A tryptophan, the only one in the site, sat beside a lysine on a helix of the target, the putative HTH-type transcriptional regulator YtcD. The rest of the site was mostly helical, mixing nonpolar and charged side chains, with loops and a small patch of strand alongside.

Target sequence: MTDDLSAWSRAQIAEIVSDDMVENCPVRDVLNQVAGKWSTLLLMALSSGPMRFAELKRMTPDISQRMLTKTLRDLNRDGYITRTVFPTKPPKVVYDLTATGRSFLEPFSLLVAWAKDNHRQIRDARIEFDRAESDMVS

Starting minibinder: SPEFPNLPAAEYKRLIRILEALQDSLAPMIREAKESGDTDSYNTYKQMYAAAGRMIKNLKVKLAAVEAQ

Computed backbone of the complex, before any changes:
């Protein structure tokens, strides 16, 4: 057995498991899903009650139909909304918040307030970092 | 829809405040994106601002209906 190769693989696995704990963090997955501009606005729209696709499209007319369909599918897949098909002719499809989806509203409001207060500081720091790094590379 | 009850007036008011705070946050970001020539951010923030405005209008109609009861 090449102990170097096995030891190298175990060290990589240990590092990958540590990185996997960080990369598989449910907090990062939640932030990635709900940080999208359309996801947030669709959750807000559904906060006032259930809606059909056409109502949601009317509330956010700048989103493409393809992107609206995708965003609703992703929110449903992650358990923020339900999609219910009523057996009428034609079938009526209704979207509604879950308890999980509704529970997002308060933490989102706090994040928006923080972002307003800190946006310029973060932008200024990025600009200064990029300027300093460009000087070093040349 | 008639299948689902209306929310309490306080909840409609809370939702309106959240969306208004979002617009208040977006306004300076829109101005900065325009001034810096960041066209993609400018268009994105404007679209979000307008969508939030339509949602506020809809919520105010629902609030008025509930308060009339």

The 69-residue binder met this surface with an N-terminal loop and two helices. The loop reached the target's P50 and V94, helix 1 ran past its M44, V112 and K116, and helix 2 lay against its K37, L41 and M59. Nothing was measured at the bench: structures and effects alike came from prediction.

The first round combined E3H in the loop with Q47Y in helix 2, and predicted binding was weaker. E3 had formed a salt bridge with target K92, and Q47 had rested against target D62. The variant could not be placed reliably, and neither substitution could be blamed alone. The start remained the working design.

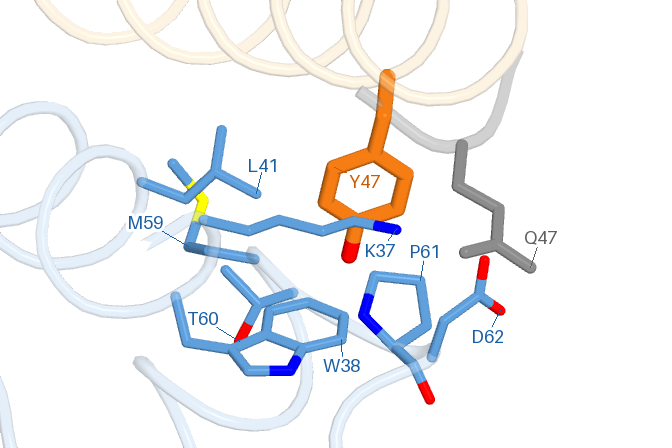
Q47Y near target K37, W38, L41 and D62, with the old side chain gray, the new one orange and target residues blue. Dashes in these pictures mark polar contacts in a single prediction; the text follows the consensus of the predictions, so the two can differ.

D24N, in helix 1, left computed binding about the same. Acid and amide alike only grazed target K116, so the charge probably mattered little there. Some contacts rearranged elsewhere, and the substitution was not kept.

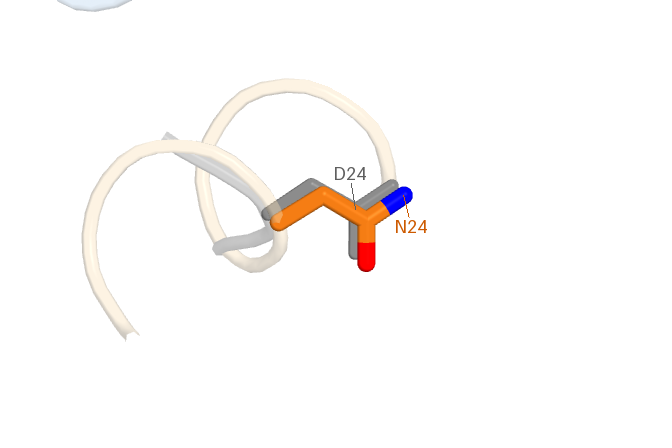
D24N, with the old binder laid onto the new pose and no target residue near enough to draw.

With L19H, also in helix 1, computed binding went up. The leucine had leaned on target M44, whereas the histidine hydrogen-bonded to target S47, plausibly giving that hydroxyl a better partner. The pose also shifted: binder E3 left target K92 for F86, and binder F4 and L7 reached target D96 and R102, respectively, so the hydrogen bond may not have been the whole story. H19 entered the working design.

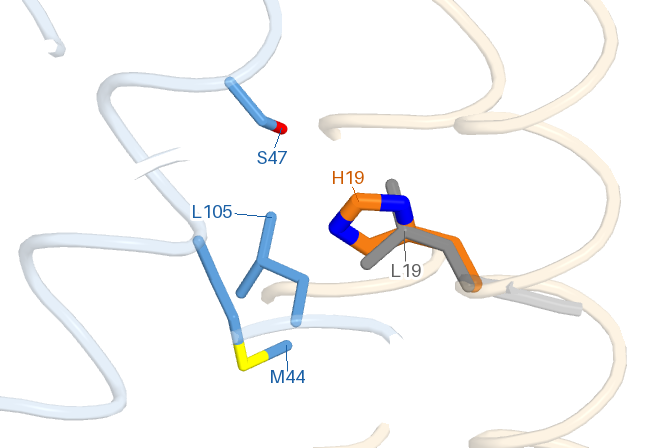
L19H among target M44, S47 and L105, with the old binder laid onto the new pose.

Next came E32Y and S36E at the far end of helix 1, and predicted binding was much stronger. Y32 still lay against target H119, though it gave up the glutamate's hydrogen bond to that residue and its salt bridge to target R120. E36 paired with target R123, where serine had had no steady partner. Aromatic packing, the new charge pair or both may have been responsible, and both substitutions were carried forward.

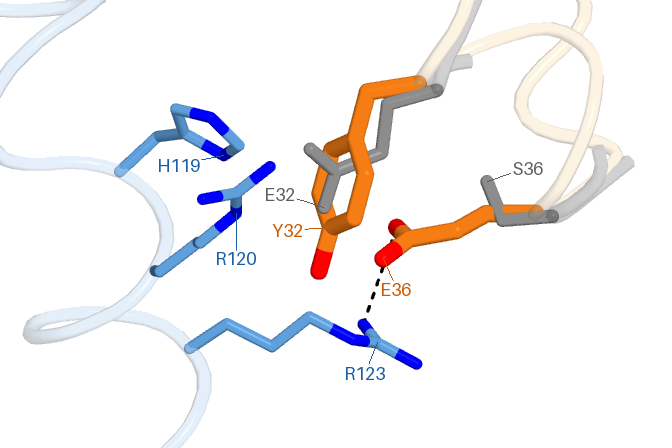
E32Y and S36E beside target H119, R120 and R123.

I18K, in helix 1, was predicted to destabilize the complex severely. The isoleucine had sat against target L105 and E106, and the lysine variant gave no dependable pose. Despite the nearby glutamate, the position seemed to need nonpolar packing more than a positive charge. I18 stayed.

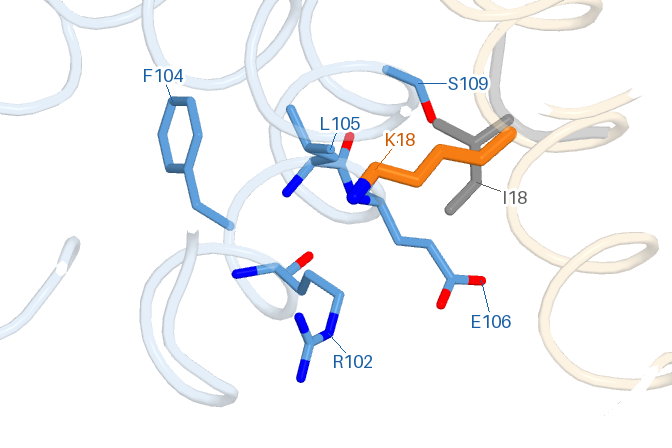
I18K near target R102, L105, E106 and S109, with the variant laid onto the earlier design's pose.

When L7V in the loop was combined with R14V in helix 1, computed binding went down sharply. L7 had contacted target R102, and R14 had made a salt bridge with target E106. Valine is shorter than either and uncharged, but with no trustworthy pose and no separate tests, the loss could not be apportioned. Both substitutions were dropped.

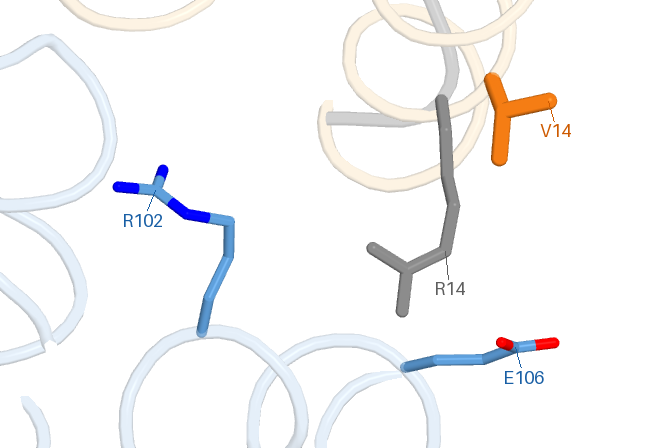
R14V beside target R102 and E106.

The loop substitution F4V made predicted binding much weaker and was discarded. The phenylalanine had spread across target P50, F86, V94 and D96, while valine reached only P50, and binder E3 lost its hold on target F86. The small side chain apparently could not span the strand patch.

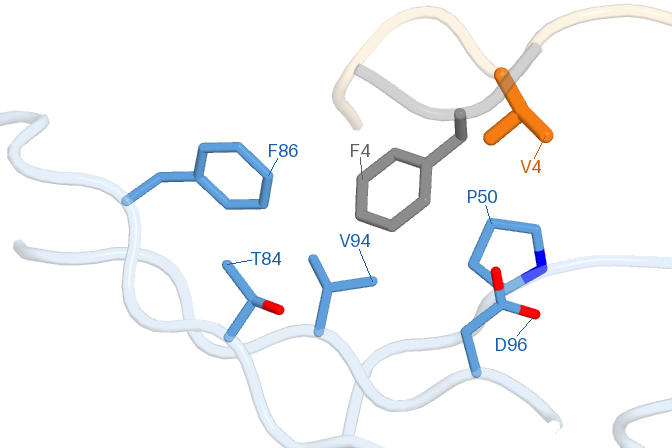
F4V with target P50, T84, F86, V94 and D96.

F4W put a larger ring in the same place, and computed binding went down steeply too. Tryptophan retained target P50, F86 and V94 but lost D96, and binder E3 again parted from F86. Those modest changes hardly explained so large an effect, though together the two variants suggested a close fit to phenylalanine, which stayed.

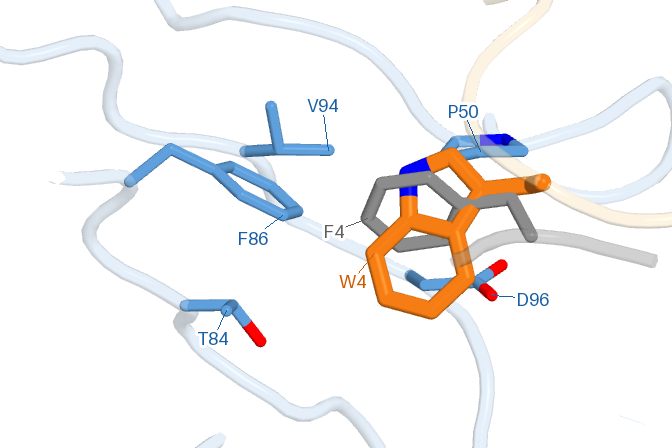
F4W with target P50, T84, F86, V94 and D96.

Back in helix 1, H19S was predicted to destabilize the complex greatly. Serine lost the hydrogen bond to target S47 and only brushed target M44, while the binder's loop shed contacts with target F86 and D96. Polarity alone seemed insufficient without the reach of histidine, and the working design kept H19.

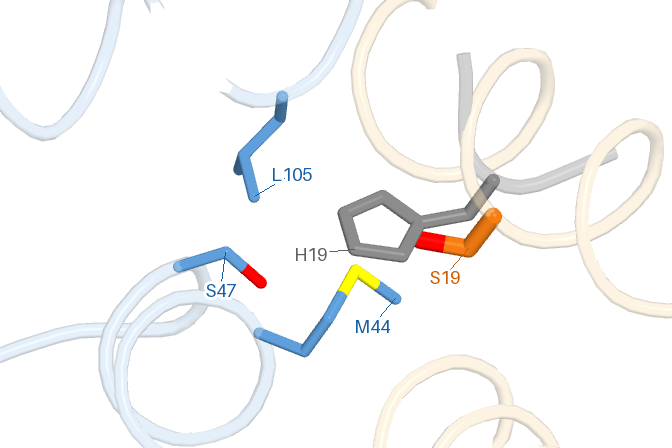
H19S among target M44, S47 and L105.

Predicted binding was weaker with S25T, midway along helix 1. Serine had nestled against target V112 and K116; threonine hydrogen-bonded to the V112 backbone and touched A115 and K116. The pose moved, however, and binder F4 lost target F86 and D96. The extra methyl may have displaced the helix at the loop's expense, and the variant was set aside.

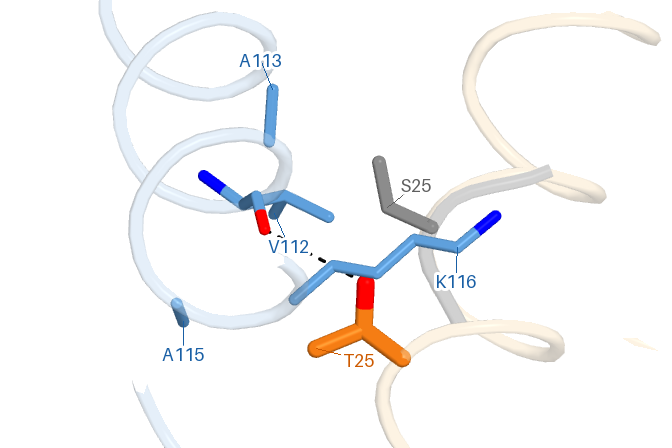
S25T beside target V112, A113, A115 and K116.

I18W, in helix 1, sent computed binding far down. The indole kept target L105, lost E106 and reached M44 and S109, while binder F4 came away from target F86 and D96. Taken with the lysine result, this suggested that the position needed moderate size as well as nonpolar character. Isoleucine remained.

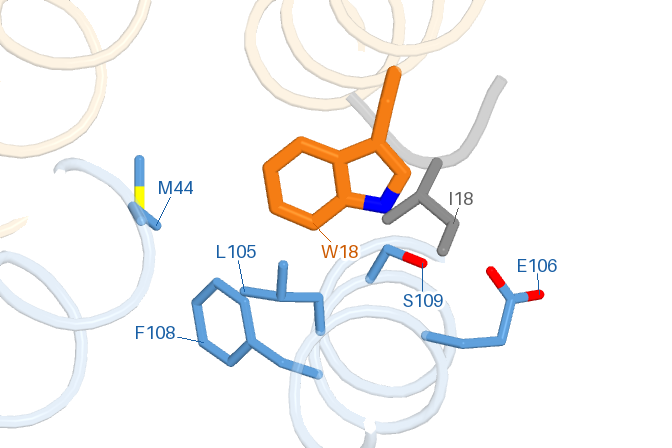
I18W among target M44, L105, E106, F108 and S109.

In helix 2, R54T was predicted to stabilize the complex. Arginine had lain against target M59 and hydrogen-bonded to its backbone; threonine kept only the packing, and elsewhere binder L15 met target R102. The contacts did not clearly explain the gain, although a short side chain may cost less to hold in place. T54 joined the working design.

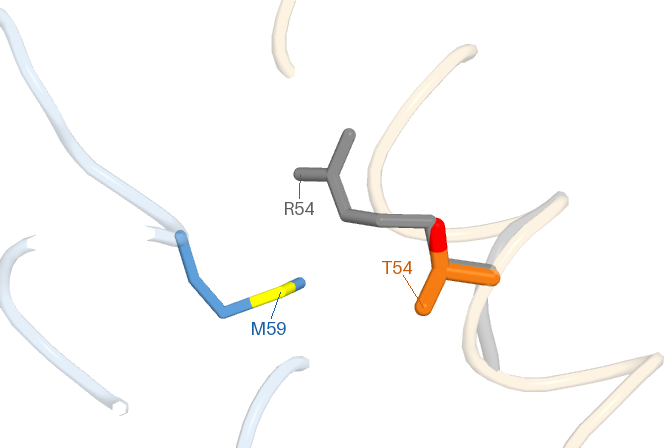
R54T beside target M59.

The next round, P28V in helix 1, made no real difference to predicted binding. Both residues rested on target K116, suggesting that either small nonpolar group served. New contacts from binder E36 to target H119 and binder M48 to target T40 brought no evident benefit, so proline was retained.

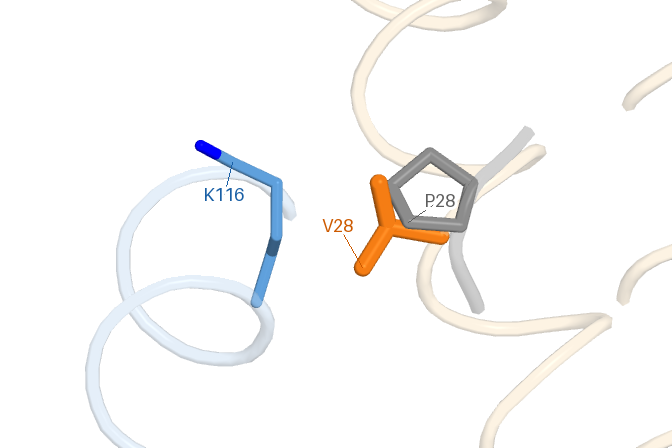
P28V beside target K116.

Computed binding held steady with E3A in the loop. Alanine touched target F86 as glutamate had, and binder E11 gained a salt bridge to target R102. The acid at position 3 therefore looked dispensable in this pose, but the working design was left as it was.

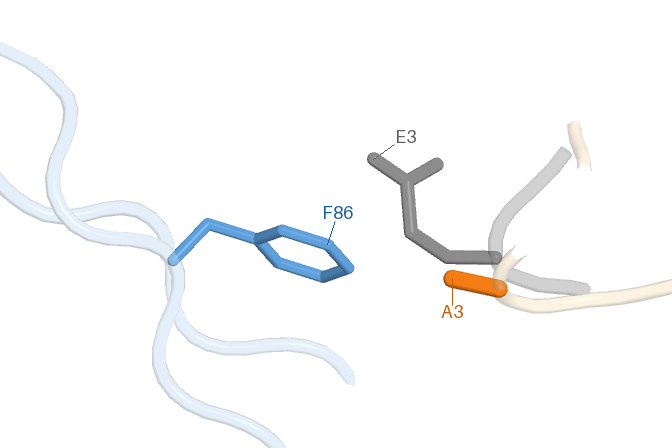
E3A beside target F86.

With A51I, in helix 2, predicted binding was stronger. Alanine had scarcely reached target L41 and M44, whereas isoleucine pressed against both, and against A45 and M59 as well. Binder M48 also picked up target M44. The larger aliphatic side chain probably filled a hydrophobic hollow that alanine had left open, and it was kept.

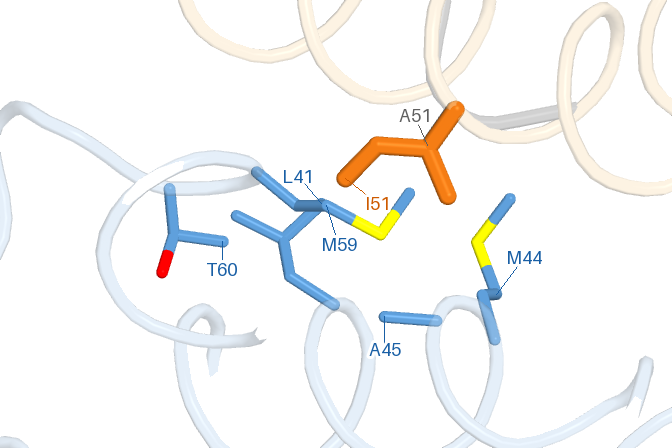
A51I among target L41, M44, A45, M59 and T60.

S25N, in helix 1, left predicted binding essentially unchanged and was not adopted. Asparagine stayed on target K116 and exchanged V112 for A113. Since this larger residue was tolerated, threonine's difficulty may have come from branching close to the backbone.

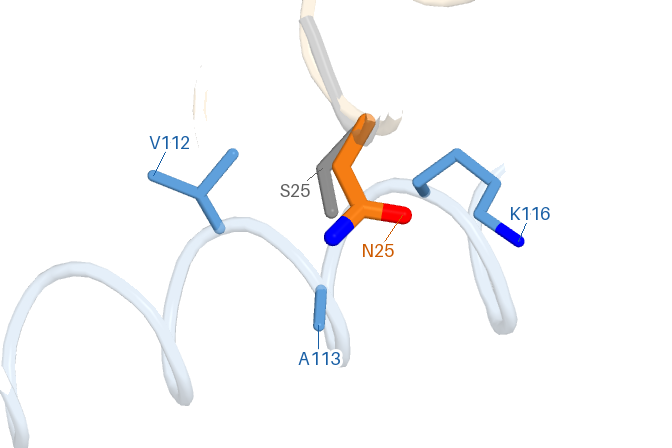
S25N beside target V112, A113 and K116.

The best design of the series carried L19H, E32Y, S36E, A51I and R54T, and its predicted binding was much stronger than the start's.

Final sequence: SPEFPNLPAAEYKRLIRIHEALQDSLAPMIRYAKEEGDTDSYNTYKQMYAIAGTMIKNLKVKLAAVEAQ

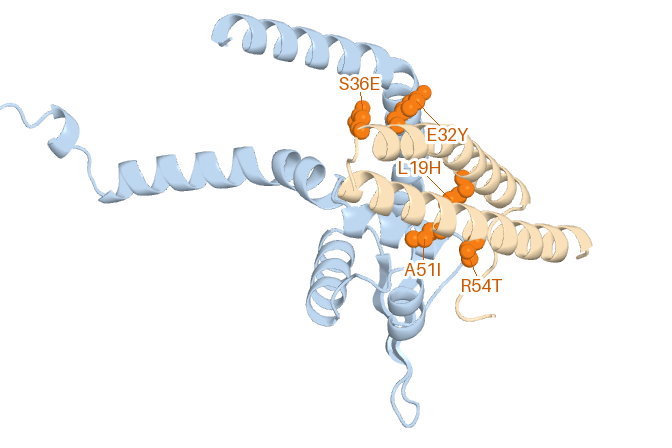
The whole final complex, with the target pale blue, the binder pale orange and the side chains that differ from the start as orange spheres.

Against YtcD, the predictions favored closely sized nonpolar side chains on the binder: phenylalanine at position 4 across target P50, F86, V94 and D96, isoleucine at 18 against target L105 and E106, and isoleucine at 51 among target L41, M44, A45 and M59. Binder L22, M48 and M55 supplied further modelled packing but were never varied. The predictions also favored histidine at 19, within hydrogen-bonding reach of target S47, and a compact threonine at 54 beside target M59. Tyrosine at 32 and glutamate at 36, facing target H119 and R123, were favored as a pair, as was keeping binder L7 and R14 opposite target R102 and E106.

The changes to avoid, by the same predictions, were shrinking or enlarging binder F4, putting lysine or a bulky ring at 18, trimming 19 to serine, introducing a beta branch at 25, and combining E3H with Q47Y. A new local contact was no guarantee of stronger computed binding, particularly when the binder's loop lost part of its hold on the target's strands.